The binder, a nanobody, covers a helical surface of the putative flagellar protein FlgN from Heliorestis. Its CDR2 lies near basic and nonpolar side chains, CDR3 reaches across a patch containing leucines, and framework residues meet glutamines in between. All structures and outcomes here come from computational prediction, and none has been measured in an experiment.

Target sequence: MMKNFEIAPSIASEQGNAREDLFKRLQSVMKMQCQIFKGLSSLAKSKEKALVEANIQEIKKLTEAENMLITQSGQVESLRQKVTEELLLHLGASTEQQQTVSEMLPYLPEPWRPQLLELVEDLQNSIDLLCKQNETNSQLIHQSLEFCQHFHELLRDVGDEEFTYSPHQSPRNAPVESSRRANIFNKKI

Starting nanobody: QVKLQESGGGLVQPGESLTLSCAVSVRISRDSSMGWYRQAPGKQREMVASISSDGDTIYLDSVKGRFTVSRDNTKNTVKLQMNSLKPEDTAIYYCNAQRLVGGIFHLYWGQGTQVTVSS

Predicted starting complex, target first:
């Protein structure tokens, strides 16, 4: 009877559309992850300013926004992993030891490789910027903790109630100890 | 100043549909993404759907194929079409907008709208 050719092009076109759709989904997920890391970098930079100024309310606000972006990043990463796995299966690649984007690149058709590499570069740059800003903020926080430890050691055995937090106050949730000490370290030379 | 207001929530039976709408008070630039989060009692808020300024969409796996997010930049609205609703979709749904302008990140939330799917 007839002909594989008329049926085969329809089947091949459907499989090609599925692969292209999966790659477009991967691009979308990676673009979203880039935007999340750029947002986190912006929040971390604003947090540096708030730490320097000992602005407790701003630190709390920024931390809440950071936590939401971190949660969103986890959801996006889960989606990326699933889309990557499905795409590799459609490309005939083994997924047992394919853990990085670099390991996936040899399986991609030519037009997709440079598109994915551009997203990887953007993502890497966004992560590097965030890491540098977080290191700065960690140093500011660490200096404040060293100051607190110094005075806690100096005041050893004076009275534990001095450091007892009252639970009756409104839950502003600012790390009061850290914020107060951050204000102090701006003046220390 | 950006304000987000959700509408379209309600009580429905399993398998029915709802359309959520979110009105945004100012134009959102092409550097913004919009979407929907939900929070069920006793659970953390989770992303349901997101749509970028370029129209790229991302969905929570459990809603993929049932929910569709769309945006109309002319009317400054984002919508969530929810089909084949299930009791586990019961939650408060929040509209969300995120934008990065001049290197400054802005995050906006609506007040939420209740969606209840009776069991």
């Amino acid at each position: 009877m007839m002909k594989n050719f008329e049926i085969a092009p329809s089947i091949a076109s459907e499989q090609g559309n599925a692969r292209e759709d999966l790659f477009k989904r991967l691009q979308s997920v990676m673009k979203m992850q880039c935007q999340i890391f750029k947002g986190l970098s912006s929040l971390a930079k604003s947090k540096e300013k708030a730490l320097v100024e000992a602005n407790i309310q701003e630190i709390k606000k920024l931390t809440e926004a950071e936590n939401m972006l971190i949660t969103q990043s986890g959801q996006v990463e889960s989606l990326r992993q699933k889309v990557t796995e499905e795409l590799l299966l459609h490309l005939g690649a083994s997924t047992e030891q394919q853990q990085t984007v670099s390991e996936m690149l040899p399986y991609l058709p030519e037009p997709w490789r440079p598109q994915l590499l551009e997203l990887v570069e953007d993502l890497q740059n966004s992560i590097d910027l965030l890491c540098k800003q977080n290191e700065t903020n960690s140093q500011l926080i660490h200096q404040s903790l060293e100051f607190c430890q110094h005075f806690h050691e100096l005041l050893r055995d004076v009275g534990d109630e001095e450091f007892t937090y009252s639970p009756h106050q409104s839950p502003r949730n600012a790390p009061v100890e850290s914020s107060r000490r951050a204000n102090i370290f701006n003046k220390k030379i | 100043q950006v304000k987000l207001q959700e509408s379209g929530g309600g009580l429905v039976q399993p398998g029915e549909s709802l359309t959520l709408s979110c009105a945004v008070s100012v134009r959102i630039s092409r550097d913004s993404s919009m979407g929907w989060y939900r929070q069920a009692p006793g659970k953390q808020r989770e992303m349901v759907a997101s749509i970028s300024s370029d129209g790229d969409t991302i969905y929570l796996d459990s809603v993929k194929g049932r929910f569709t997010v769309s945006r109309d930049n002319t009317k400054n609205t984002v919508k969530l079409q929810m089909n084949s609703l299930k009791p586990e979709d019961t939650a408060i749904y929040y509209c969300n907008a995120q934008r990065l302008v001049g290197g400054i990140f802005h995050l906006y939330w609506g007040q939420g709208t209740q969606v209840t799917v009776s069991s």

Residues are numbered sequentially along each chain, without an antibody numbering scheme. Each mutant is compared with the parent sequence, meaning the best design up to that point.

## S33N

Ser33, in the binder's CDR1, has no steady contact with the target. With S33N, the predicted hold on the target tightens, and the edit enters the parent sequence. Asn33 just brushes target Met32 and Gln35, while binder Met47 gains packing against target Gln75. The longer amide probably brings a polar group within reach of Gln35, though contacts this light explain the gain only in part.

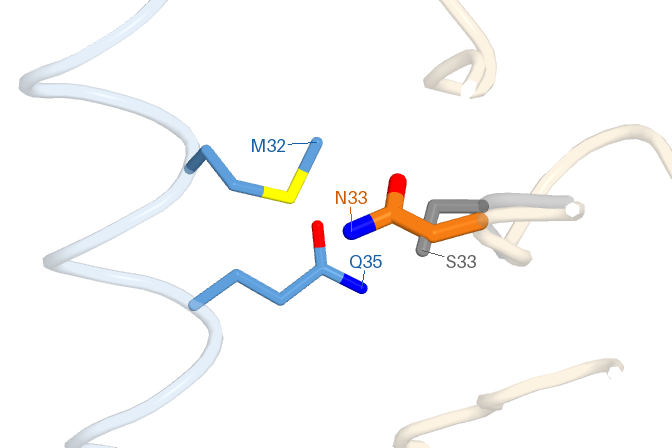
S33N beside target Met32 and Gln35, with the old side chain in gray, the new one in orange and target residues in blue. Throughout, dashed lines are the polar contacts of just the one model drawn; some don't hold up in repeat predictions, and the text doesn't count them.

## F105H

Binder Phe105, in CDR3, rests on target Gly39, Leu43 and Leu69, and its backbone hydrogen-bonds to target Ser42. Grafting F105H onto the parent sequence greatly loosens its predicted grip, so Phe stays. His105 keeps the backbone bond and the Gly39 contact but loses both leucines, and binder Leu100 comes off target Lys38. The smaller, more polar imidazole seems a poor cover for this greasy patch.

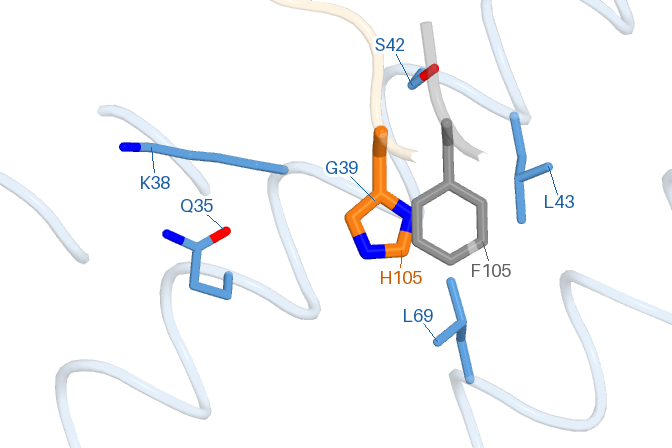
F105H with target Gln35, Lys38, Gly39, Ser42, Leu43 and Leu69.

## I58Y

Ile58, in the binder's CDR2, sits against target Val29 and Met32. Next to the parent sequence, the I58Y mutant is predicted to bind about equally well, and it is not kept. The pose shifts, and Tyr58 lies on target Gln75, Val76 and Leu79 instead. Among other changes, binder Asp56 gains a salt bridge to target Arg25, while binder Asp61 loses its bridge to target Lys82 and binder Met47 its backbone bond to Gln75. The ring appears to be accommodated by a rearrangement whose gains and losses cancel.

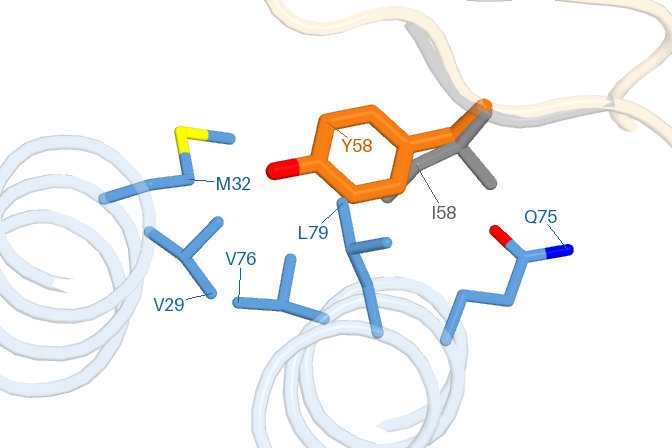
I58Y, with the old binder laid onto the new pose, near target Val29, Met32, Gln75, Val76 and Leu79.

## I104L

Binder Ile104, in CDR3, only grazes target Ser42. With I104L, the modelled hold is essentially unchanged, and the parent sequence stands. Leu104 skims target Ser42 and Ser46, and binder Arg45 loses its contact with target Met68. Neither isomer buries much against the target, which is probably why moving the branch matters little.

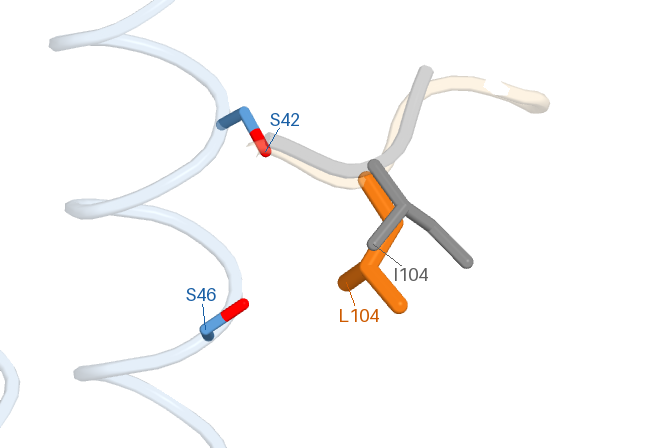
I104L near target Ser42 and Ser46.

## S52D

Ser52, in the binder's CDR2, makes no lasting contact with the target. Adding S52D to the parent sequence improves its predicted grip, and the edit is carried forward with S33N. Asp52 forms a salt bridge to target Lys31, and binder Asp54 now forms one too, although binder Arg45 leaves target Met68. With binder Asp56 already there, the loop gathers a cluster of carboxylates around the lysine, and this charge complementarity is the likely source of the gain.

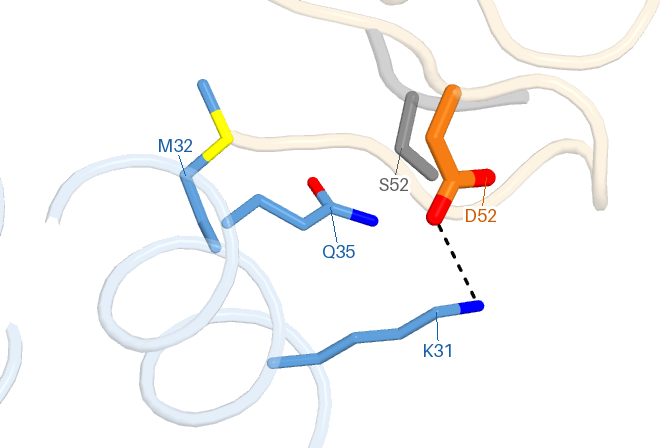
S52D with target Lys31, Met32 and Gln35.

## I58W

In the current parent sequence, binder Ile58 nestles against target Ser28, Val29 and Met32. The I58W mutant is predicted to bind far worse and is dropped. Trp58 keeps Met32 but gives up Ser28 and Val29, reaching toward target Gln75 and Leu79. The indole is presumably too large for the spot that isoleucine fills, and its new contacts do not make up the loss.

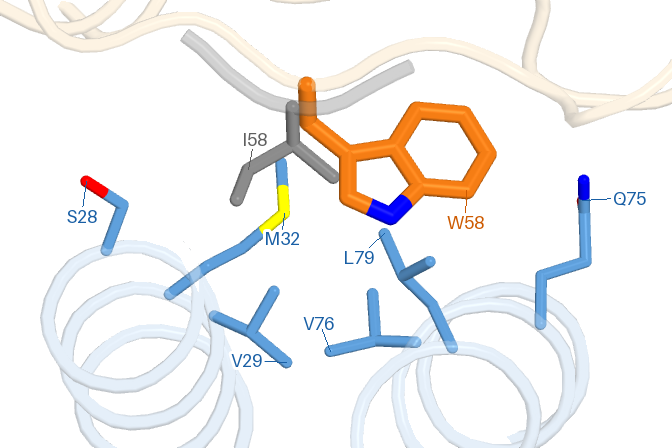
I58W among target Ser28, Val29, Met32, Gln75, Val76 and Leu79.

## F105Y

Binder Phe105 still covers target Gly39, Leu43 and Leu69, with its backbone bonded to target Ser42. With F105Y, the computed hold stays about the same, so Phe is retained. Tyr105 reproduces all of those contacts. Taken with the histidine result, this suggests that the six-membered ring does the work, and that a hydroxyl is tolerated without adding anything.

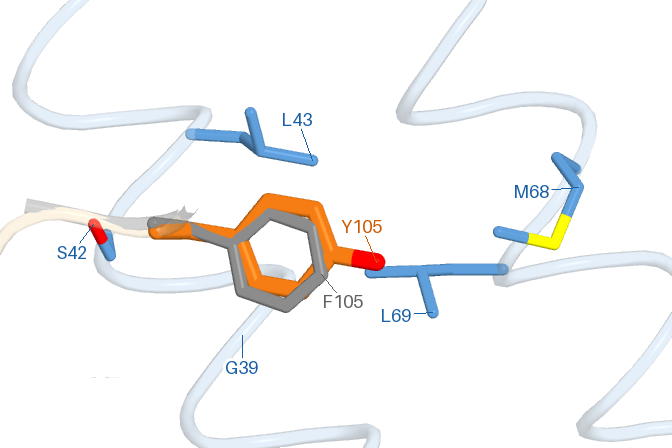
F105Y with target Gly39, Ser42, Leu43, Met68 and Leu69.

## S50I

Ser50, in the binder's CDR2, is in marginal contact with target Met32. Grafting S50I onto the parent sequence leaves its predicted grip much as it was, and the edit is set aside. Ile50 does pack properly against Met32, as one would expect of a larger nonpolar side chain. The contacts do not explain why this brings no benefit.

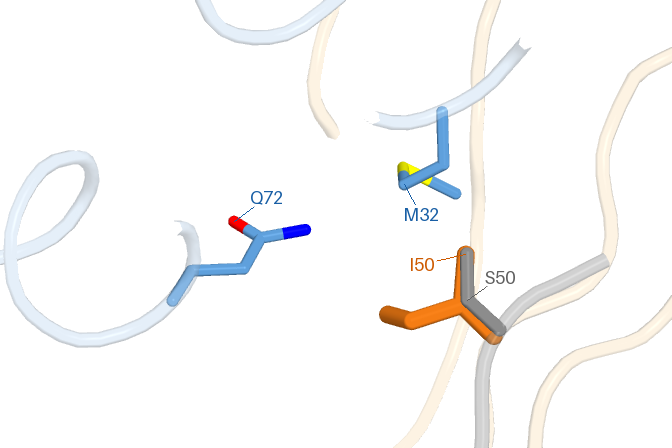
S50I near target Met32 and Gln72.

## I58F

Binder Ile58 again starts out against target Ser28, Val29 and Met32. Next to the parent sequence, the I58F mutant is expected to bind worse, so Ile remains. Phe58 keeps those partners and adds target Leu79. Binder Asp56 gains a hydrogen bond to Ser28 and the backbone of binder Thr57 gains one to target Arg25, while binder Lys64 moves off Arg25. The added contacts do not account for the decline, though a rigid ring may be an awkward fit here.

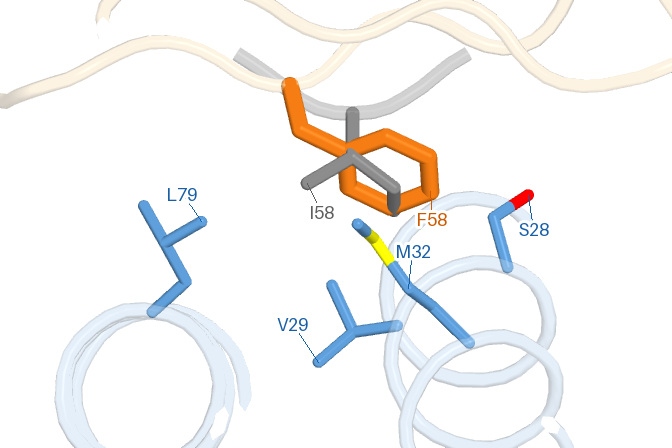
I58F with target Ser28, Val29, Met32 and Leu79.

## D56Q

Binder Asp56, in CDR2, makes a salt bridge to target Lys31. With D56Q, the predicted hold loosens sharply, and Asp stays. Gln56 hydrogen-bonds to target Ser28 but cannot replace the charge. Binder Asp52 also loses its bridge to Lys31, and the hydrogen bonds from binder Asn33 to target Gln35 and from the backbone of binder Met47 to target Gln75 disappear. Asp56 therefore seems to help seat the whole region.

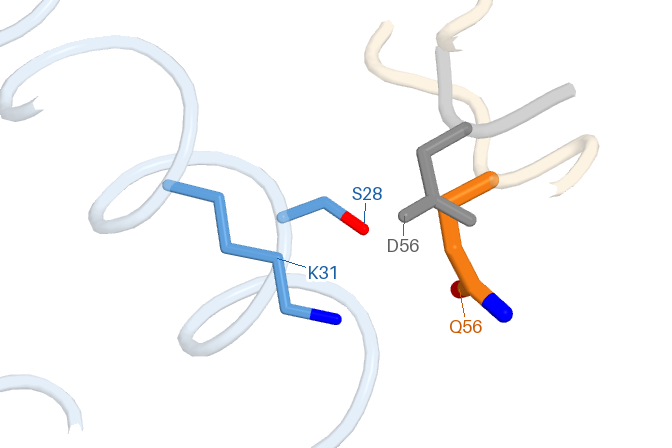
D56Q beside target Ser28 and Lys31.

## L100Y

Leu100, in the binder's CDR3, leans on target Lys38. Putting L100Y into the parent sequence leaves its modelled grip about the same, and it is not adopted. Tyr100 only brushes target Lys38, Gly39 and Ser42. Binder Leu107 picks up target Leu69, while binder Gly103 loses its backbone bond to Ser42. The ring apparently finds no pocket, and the small changes around it may balance out.

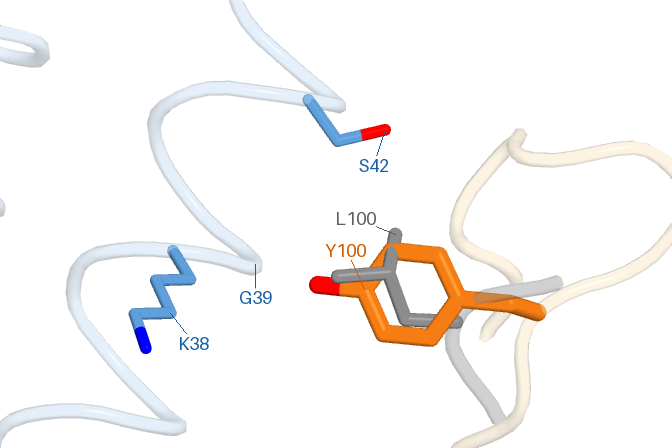
L100Y near target Lys38, Gly39 and Ser42.

## L100E

This edit puts an acid in place of binder Leu100, which lies against target Lys38. The L100E mutant is predicted to bind about as well as the parent sequence, which is kept. Glu100 makes no salt bridge to the lysine. It hydrogen-bonds to target Ser42, while the backbones of binder Gly103 and Phe105 lose their bonds to that serine. This looks like an exchange of partners, and a nearby opposite charge evidently does not guarantee an ion pair.

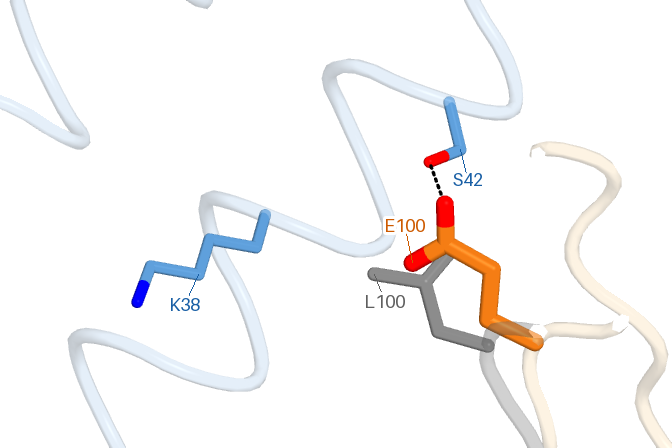
L100E with target Lys38 and Ser42.

## I58V

This edit trims a carbon from binder Ile58, which contacts target Ser28, Val29 and Met32. With I58V, the predicted hold tightens, and the edit joins S33N and S52D in the parent sequence. Val58 touches the same residues, so the contacts alone give no reason for the gain. A snug site would fit the series: valine may settle in more easily, whereas Phe and Trp do worse and Tyr breaks even in a shifted pose.

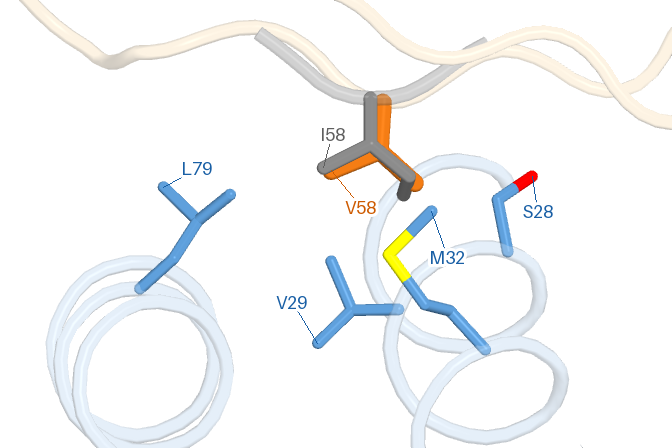
I58V with target Ser28, Val29, Met32 and Leu79.

## Q98Y

Binder Gln98, in CDR3, hydrogen-bonds to target Gln72. Grafting Q98Y onto the parent sequence severely weakens its predicted grip, so Gln is retained. Tyr98 still bonds to Gln72 and adds packing against target Met68 and Leu69, so the loss is not evident from the contacts. One possibility is that the ring crowds a surface already served by binder Phe105 and Trp109.

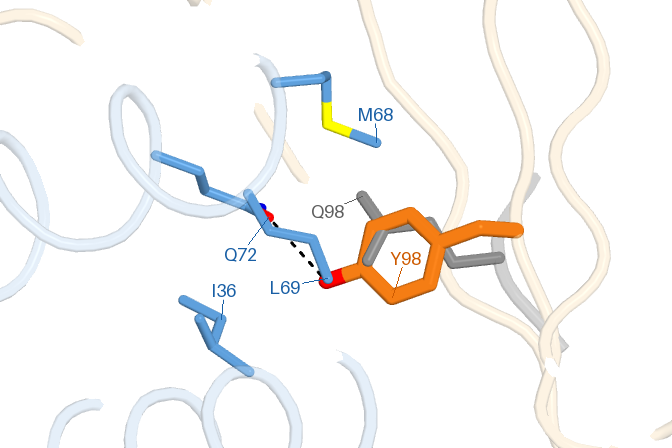
Q98Y among target Ile36, Met68, Leu69 and Gln72.

## L100I

In the present parent sequence, binder Leu100 makes only glancing contact with target Lys38 and Ser42. By comparison, the L100I mutant is expected to bind equally well, and it is not taken up. Ile100 settles against Lys38, while binder Phe105 loses its backbone bond to Ser42. With Tyr, Glu and Ile all neutral, this position seems to ask little of its side chain.

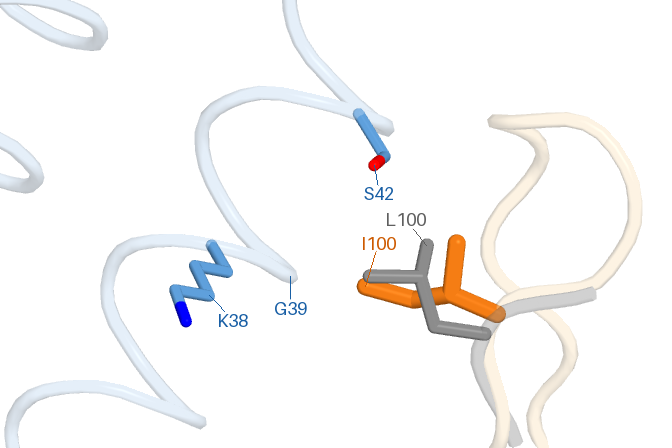
L100I near target Lys38, Gly39 and Ser42.

## M34I

Met34, in the binder's CDR1, has no steady partner on the target. With M34I, the computed hold is effectively unchanged, and Met stays. Ile34 makes no steady contact either, although binder Leu100 regains its packing on target Lys38. This position usually points into the nanobody core, where a conservative swap would be unlikely to affect the interface much.

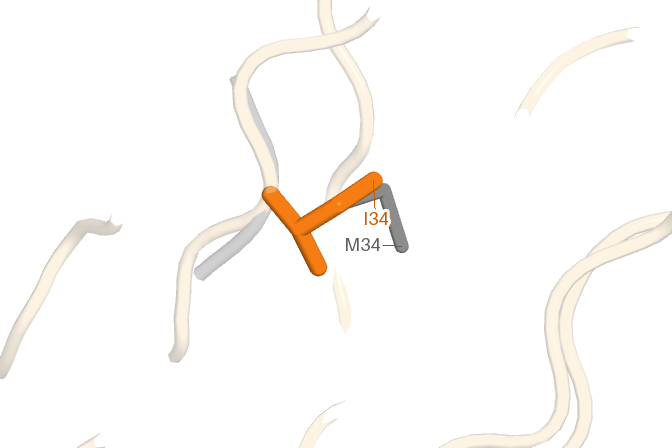
M34I, with no target residue close enough to be drawn.

## The resulting design

The best design is S33N+S52D+I58V. It is predicted to bind far better than the starting nanobody, and its interface is modelled with confidence.

Final sequence: QVKLQESGGGLVQPGESLTLSCAVSVRISRDSNMGWYRQAPGKQREMVASIDSDGDTVYLDSVKGRFTVSRDNTKNTVKLQMNSLKPEDTAIYYCNAQRLVGGIFHLYWGQGTQVTVSS

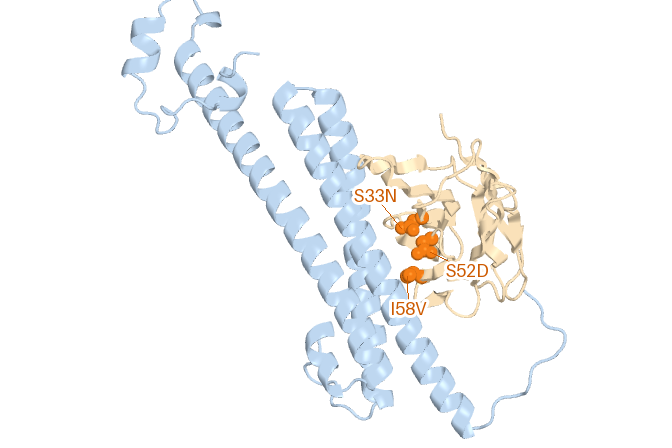
The whole final complex, with the target in pale blue, the binder in pale orange and the side chains that differ from the start as orange spheres.

## What this target wants from a binder

The predictions favor an acidic CDR2, with binder Asp52, Asp54 and Asp56 all paired with target Lys31, and a compact, branched valine at binder position 58 against target Ser28, Val29 and Met32. In CDR3 they favor Phe or Tyr at position 105 over target Gly39, Leu43 and Leu69, with the loop backbone bonded to target Ser42. Amides suit the target's glutamines: binder Asn33 bonds to Gln35 in the final model, and binder Gln98 to Gln72.

The framework contributes as well, although its contacts are not tested by any edit. Binder Tyr37 and Met47 meet target Gln72 and Gln75, binder Trp109 rests on target Met68, and binder Asp61 pairs with target Arg25 and Lys82.

The changes to avoid in the binder, by these predictions, are loss of the charge at 56, histidine at 105, tyrosine at 98, and Phe or Trp at 58. The edits tried at 34, 50, 100 and 104 make little difference. Overall, the modelled interface rewards matched charge and close fit, while added bulk brings no predicted gain even when it makes new contacts.